Student: How does a binder grip a mostly helical surface where greasy side chains lie among charged ones? The target is the poly(3-hydroxyalkanoate) polymerase subunit PhaE from a Chloroflexota bacterium.

Target sequence: MKNSPDGQAPRDAQIGSDAAAESASERAALESVSTTLLMPGEDPSSPYIRDAEHWITVYSELYNFTVGILNRFRTEMAGLQKPAQEYLQSHDVVVHEEQIQRFAHRLAFWNRRLARLRARSGRAQTPTR

Starting minibinder, 91 residues: MREIIDRIFDLISEFLDEETSEIVRQQMEDKADDPEALAEFATDLFIRLIADNPDGDITAEQIRYLRELRSAINEFIEYYFENRNRYRRRR

This is the structural model for those sequences.
Amino acid sequence: MKNSPDGQAPRDAQIGSDAAAESASERAALESVSTTLLMPGEDPSSPYIRDAEHWITVYSELYNFTVGILNRFRTEMAGLQKPAQEYLQSHDVVVHEEQIQRFAHRLAFWNRRLARLRARSGRAQTPTR
Amino acid sequence: MREIIDRIFDLISEFLDEETSEIVRQQMEDKADDPEALAEFATDLFIRLIADNPDGDITAEQIRYLRELRSAINEFIEYYFENRNRYRRRR
């Protein structure tokens, strides 16, 4: 049926398969991977050492796993033709690199907080230098 | 988590014939208790789907499915690691 009044259902018939749809999807994926994005239940002001230890473990495991995934992408990409390499680089490698940065940033935060919580626990009322 | 695994399979199966889909389904079931292996398997399939396109050009429909697949895999990974550590630590 060719009754699309606009001369065709937008440019999806050919361009929407490429640049426009790709760019919008890519931005949404990248916007969902902020280096400050917290996981559900993550309370950065928690006073409990066990919470800091929990998140250090979670983010360490996520970091290591995601590095492994990224390494797999890079290894497998080396044998692909350039268009496939460029697709994976701009969509999958970028997203996983951003996730790694996010997990590293959160891990560094909780390591610093753990150190502060341990110092405060050792002296509830006297600042330590 | 099972819902996310089912969605990952549904998305992958759009690229596969029935025989291959059954093999993939069995592999994912075999890995249901090893989510790290499942995520690696899905990633390997993802890369193969892209590699199997002649000339590496990916259609708009495939881009949509790959985008959803990537999102589902990432959601699965975060959900799994957080929940397994919450279970072990916070009883």
């Amino acid at each position: 049926m060719k009754n699309s009044p606009d001369g065709q259902a937008p440019r999806d018939a050919q361009i929407g398969s490429d640049a426009a749809a790709e760019s919008a999807s890519e931005r949404a994926a990248l916007e969902s991977v902020s280096t400050t994005l917290l996981m559900p239940g993550e309370d950065p002001s928690s006073p409990y050492i066990r919470d800091a230890e929990h998140w250090i473990t979670v983010y360490s495991e996520l970091y290591n796993f995601t590095v492994g995934i990224l390494n797999r992408f890079r290894t497998e990409m080396a044998g692909l033709q350039k268009p496939a390499q460029e697709y994976l680089q701009s969509h999958d490698v970028v997203v996983h690199e951003e996730q790694i940065q996010r997990f590293a940033h959160r891990l560094a935060f909780w390591n610093r907080r753990l150190a502060r919580l341990r110092a405060r626990s050792g002296r509830a009322q006297t600042p330590t230098r | 988590m099972r819902e996310i695994i089912d969605r990952i399979f549904d998305l992958i199966s759009e690229f596969l014939d029935e025989e291959t889909s059954e093999i993939v389904r069995q592999q994912m079931e075999d890995k249901a208790d090893d989510p790290e292996a499942l995520a690696e398997f899905a990633t390997d399939l993802f890369i193969r789907l892209i590699a199997d396109n002649p000339d590496g050009d990916i259609t708009a429909e495939q881009i949509r499915y790959l985008r959803e697949l990537r999102s589902a895999i990432n959601e699965f990974i975060e959900y799994y690691f957080e929940n397994r550590n919450r279970y072990r630590r916070r009883r």

Tutor: It has to cover the greasy patches without stranding the charges. This binder uses its third and fourth helices. All structures and outcomes here are computed predictions, untested by experiment. Each step makes substitutions in the template, the best binder so far.

Student: Would T59G, E78K and E82K together change predicted binding?

Tutor: Yes, it is far weaker, with no reliable pose. Loop residue T59 has no steady contact, but in helix 4, E78 pairs with target R102 and E82 lies against target M39 and W55. Lysine at 78 may repel R102, though the three substitutions cannot be separated.

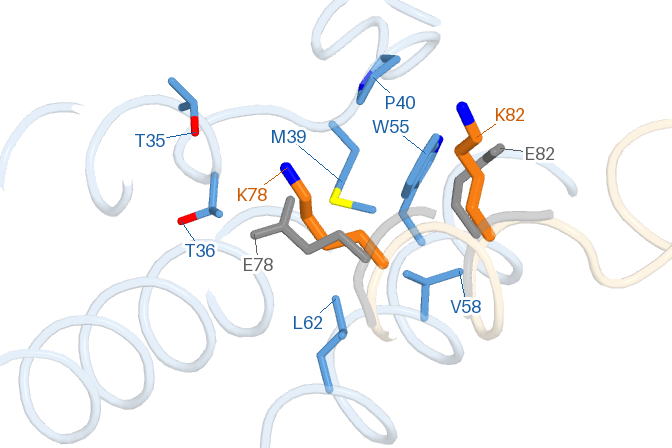
E78K and E82K near target M39, W55 and L62, with old side chains gray, new ones orange and target residues blue. In every panel, a dashed line is a polar contact in that particular model; the text goes by what most predictions agree on, which may be fewer bonds.

Student: Are G56I, F81D and R84H bad news?

Tutor: Yes, predicted binding is far worse, and the pose is uncertain. Loop residue G56 only grazes the target, whereas F81 rests on target E61, L62 and F65, and R84 pairs with E61. Replacing a ring with an acid there, while removing the arginine, plausibly spoils both packing and charge balance.

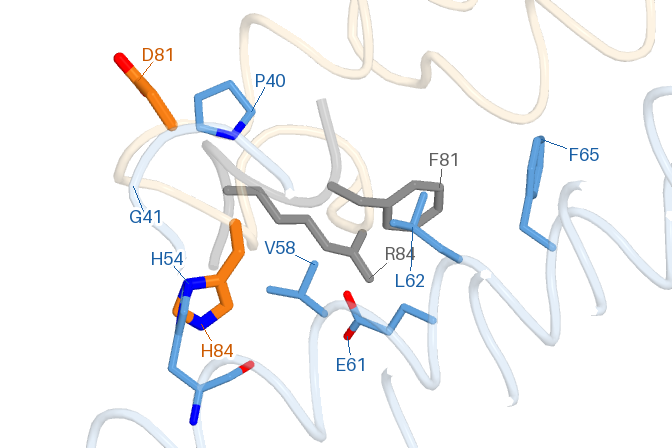
F81D and R84H, overlaid on the earlier pose, near target E61, L62 and F65.

Student: Does T43N retain, exceed or fall short of the template's binding?

Tutor: It exceeds it in the prediction and becomes the template. In helix 3, threonine touches target I69 and F73; asparagine keeps only F73. Binder A39 gains target I69 and binder I47 gains target L80, while binder D44 loses its salt bridge to target R72. The helix may settle differently, but these contacts do not clearly explain the gain.

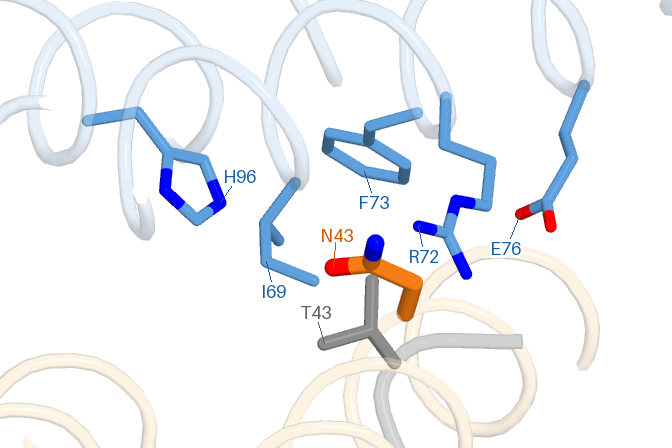
T43N near target I69, R72 and F73.

Student: How is binding affected by D44E, A51L and F81H?

Tutor: Negatively, by prediction. E44 gains a salt bridge to target R72, and L51 reaches target L80. H81 hydrogen-bonds to target E61 and keeps L62, but loses F65. That lost aromatic packing may outweigh the gains.

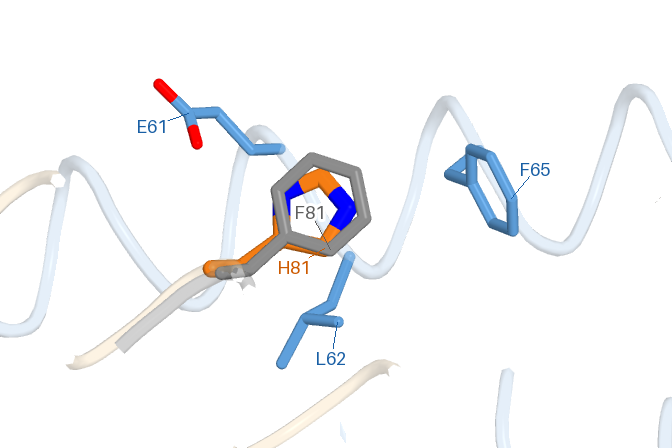
F81H near target E61, L62 and F65.

Student: What do P35E, N74Y and E78M do to the strength of the complex?

Tutor: They are predicted to weaken it. E35 gives up proline's contact with target F65, while Y74 spreads across target residues including V95, H96 and Q99. M78 keeps glutamate's packing but loses the hydrogen bond to target Q99 and salt bridge to R102. Extra surface apparently fails to repay those losses.

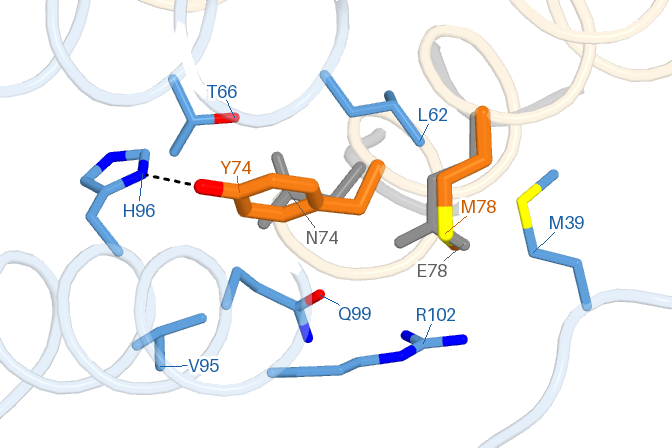
E78M and N74Y near target H96, Q99 and R102.

Student: Is the I50V variant worse than the template?

Tutor: No, it is predicted to be equivalent, so the template stays. Both side chains, in helix 3, sit against target A84, Y87 and L88, suggesting that the smaller one covers this patch adequately.

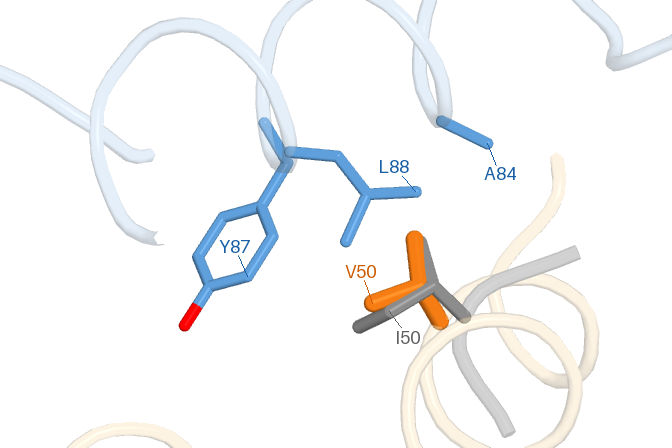
I50V near target A84, Y87 and L88, with the old binder overlaid on the new pose.

Student: Would R70Y make any difference?

Tutor: Yes, modelled binding is far weaker. In helix 4, arginine forms a salt bridge with target D92 and lies along V95 and H96. Tyrosine hydrogen-bonds to D92 and still touches H96, but is neutral, so the positive charge probably matters.

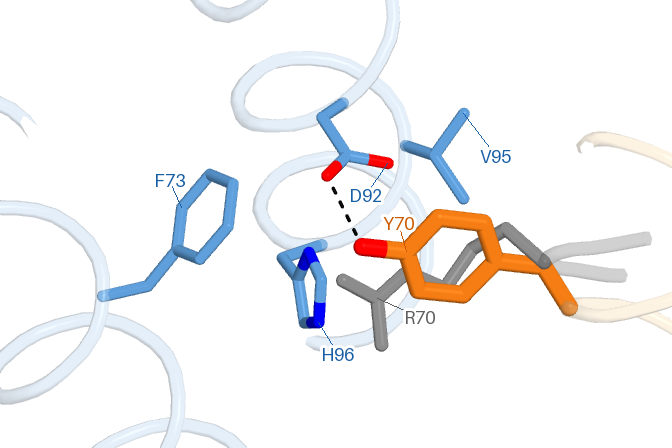
R70Y near target D92, V95 and H96.

Student: Is R88N bad news?

Tutor: Neither good nor bad for predicted binding. Near the end of helix 4, neither side chain holds a steady target contact, so there seems little to lose.

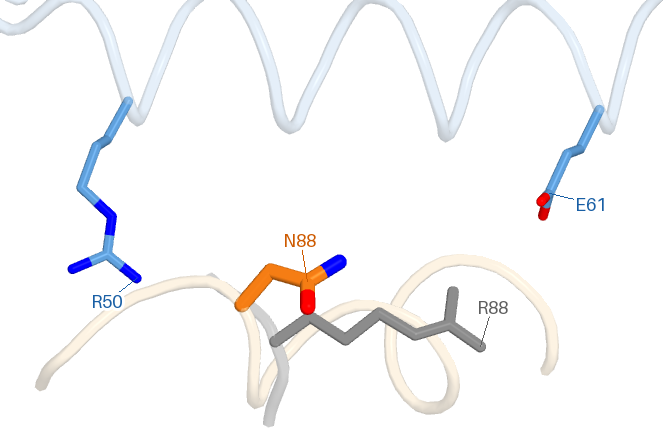
R88N with target R50 and E61.

Student: Do E40L, R70K and R89S retain, exceed or fall short of the template's binding?

Tutor: They are predicted to retain it, and are not kept. L40 still touches target R72 but loses the salt bridge, and position 89 has no steady partner either way. K70 preserves the salt bridge to target D92 and hydrogen-bonds to H96, supporting the idea that this position needs a cation.

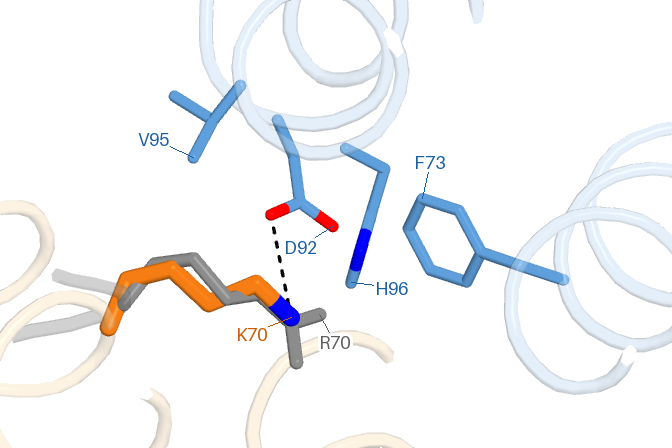
R70K near target D92, V95 and H96.

Student: How is binding affected by R67N, E82Q and R88K?

Tutor: The predicted effect is negative. Positions 67 and 88 have little or no contact before or after. Q82 keeps target M39 and W55, but loses V58 and trades a hydrogen bond to H54 for one to the P40 backbone. Binder R90 also nears target R50, a like charge. Either change could contribute.

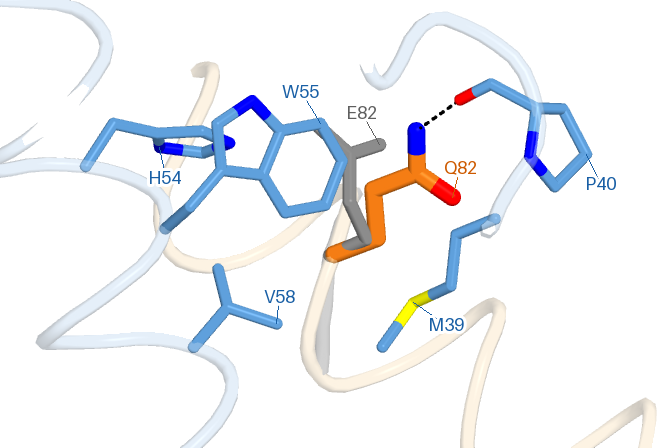
E82Q near target M39, P40, H54 and W55.

Student: What do I63Y, I77W and N85H do to the complex?

Tutor: They weaken it in the prediction. All lie in helix 4. Y63 adds target H91 to Y87, W77 stays on target F65, and H85 keeps the hydrogen bond to target E61 while moving from V58 to T57. Binder E78 loses target F103, so the added bulk may disturb the fit.

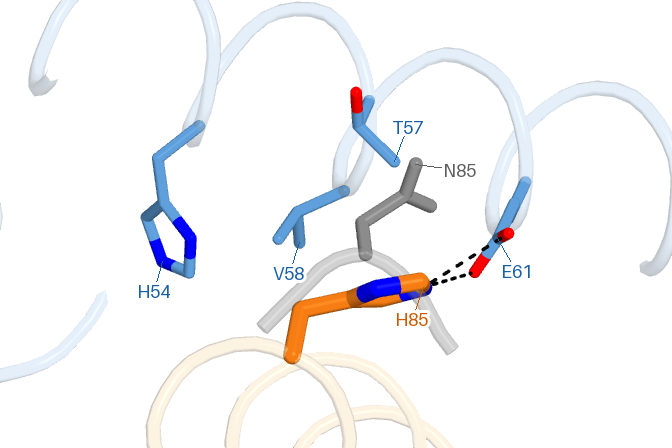
N85H near target T57, V58 and E61.

Student: Is the variant with A39L, E40G and E82F worse?

Tutor: Yes, far worse by prediction, with no dependable pose. In the template, A39 fits against target F65 and I69, E40 pairs with target R72, and E82 hydrogen-bonds to target H54 beside W55. Larger side chains may crowd these sites, and glycine may loosen helix 3; no single cause stands out.

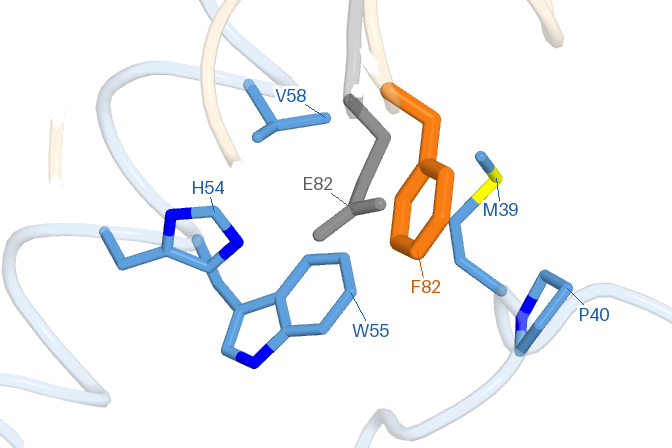
E82F near target M39, H54 and W55.

Student: Would F81N alone change binding?

Tutor: Yes, it is predicted to be far weaker, and no convincing pose emerges. A small polar amide probably cannot replace the ring against target L62 and F65. This isolates the importance of F81 and fits the earlier aspartate and histidine variants.

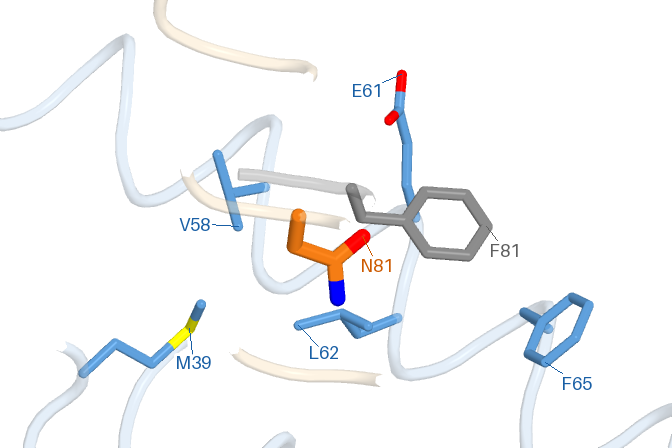
F81N, overlaid on the earlier pose, near target E61, L62 and F65.

Student: Is R67A bad news?

Tutor: No, predicted binding is about the same. Arginine only brushes target S90 and H91, and alanine has no steady contact, so this helix 4 position appears peripheral.

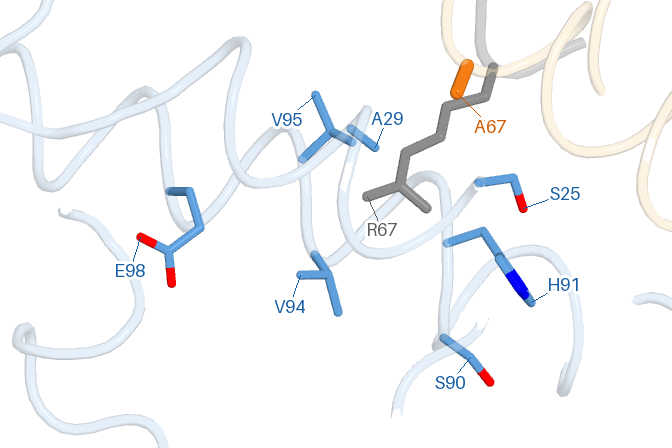
R67A with target S90 and H91.

Student: Does N85K retain, exceed or fall short of the template's binding?

Tutor: It retains it, as modelled. Lysine loses asparagine's contact with target V58 and hydrogen bond to E61. Those seem dispensable, though a restored salt bridge between binder D44 and target R72 may compensate.

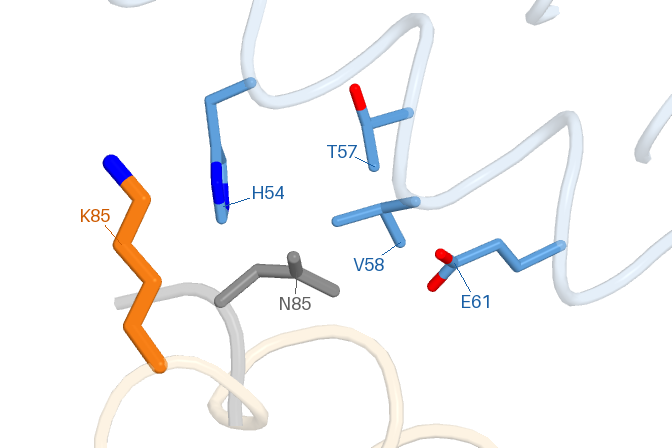
N85K with target V58 and E61.

Student: How is binding affected by I50V, P54Y and E82L?

Tutor: Very positively, by prediction, and this becomes the template. V50 keeps the same partners. In the loop, P54 has no steady contact, whereas Y54 lies on target P83, A84 and Y87. L82 loses the hydrogen bond to target H54 but nestles against M39, P40 and W55. Since I50V alone is neutral, the gain probably comes from nonpolar packing at 54, 82 or both.

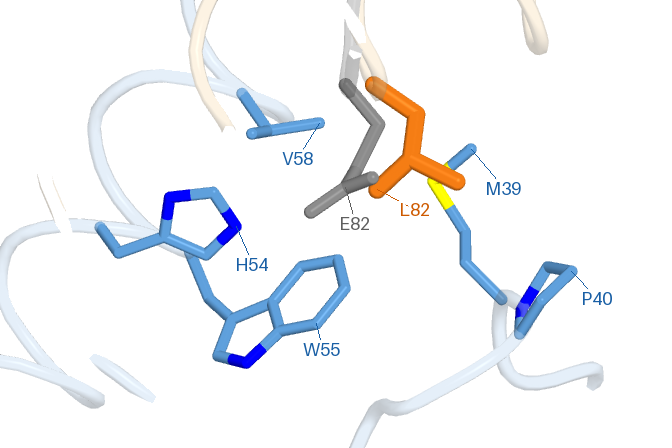
E82L near target M39, P40 and W55.

Student: Which design is best overall?

Tutor: The one carrying T43N, I50V, P54Y and E82L. It is predicted to bind far better than the start, with a confidently modelled interface.

Final sequence: MREIIDRIFDLISEFLDEETSEIVRQQMEDKADDPEALAEFANDLFIRLVADNYDGDITAEQIRYLRELRSAINEFIEYYFLNRNRYRRRR

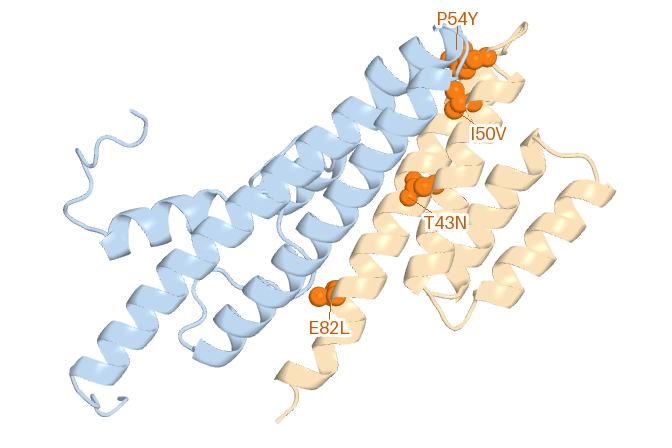
The final complex, target pale blue and binder pale orange, with side chains that differ from the start as orange spheres.

Student: So what does this target want from a binder?

Tutor: The predictions most clearly favor phenylalanine at binder position 81, against target L62 and F65, and a cation at 70, facing target D92. They prefer asparagine to threonine at 43 and accept valine or isoleucine at 50. From combined substitutions, less certainly, they favor glutamate at 78 for target Q99 and R102, tyrosine at 54 beside target Y87, and leucine at 82 against target M39 and W55. Binder positions 67, 85 and 88 tolerate some change. The predictions argue against polar residues at 81, tyrosine at 70, and adding bulk simply to touch more surface.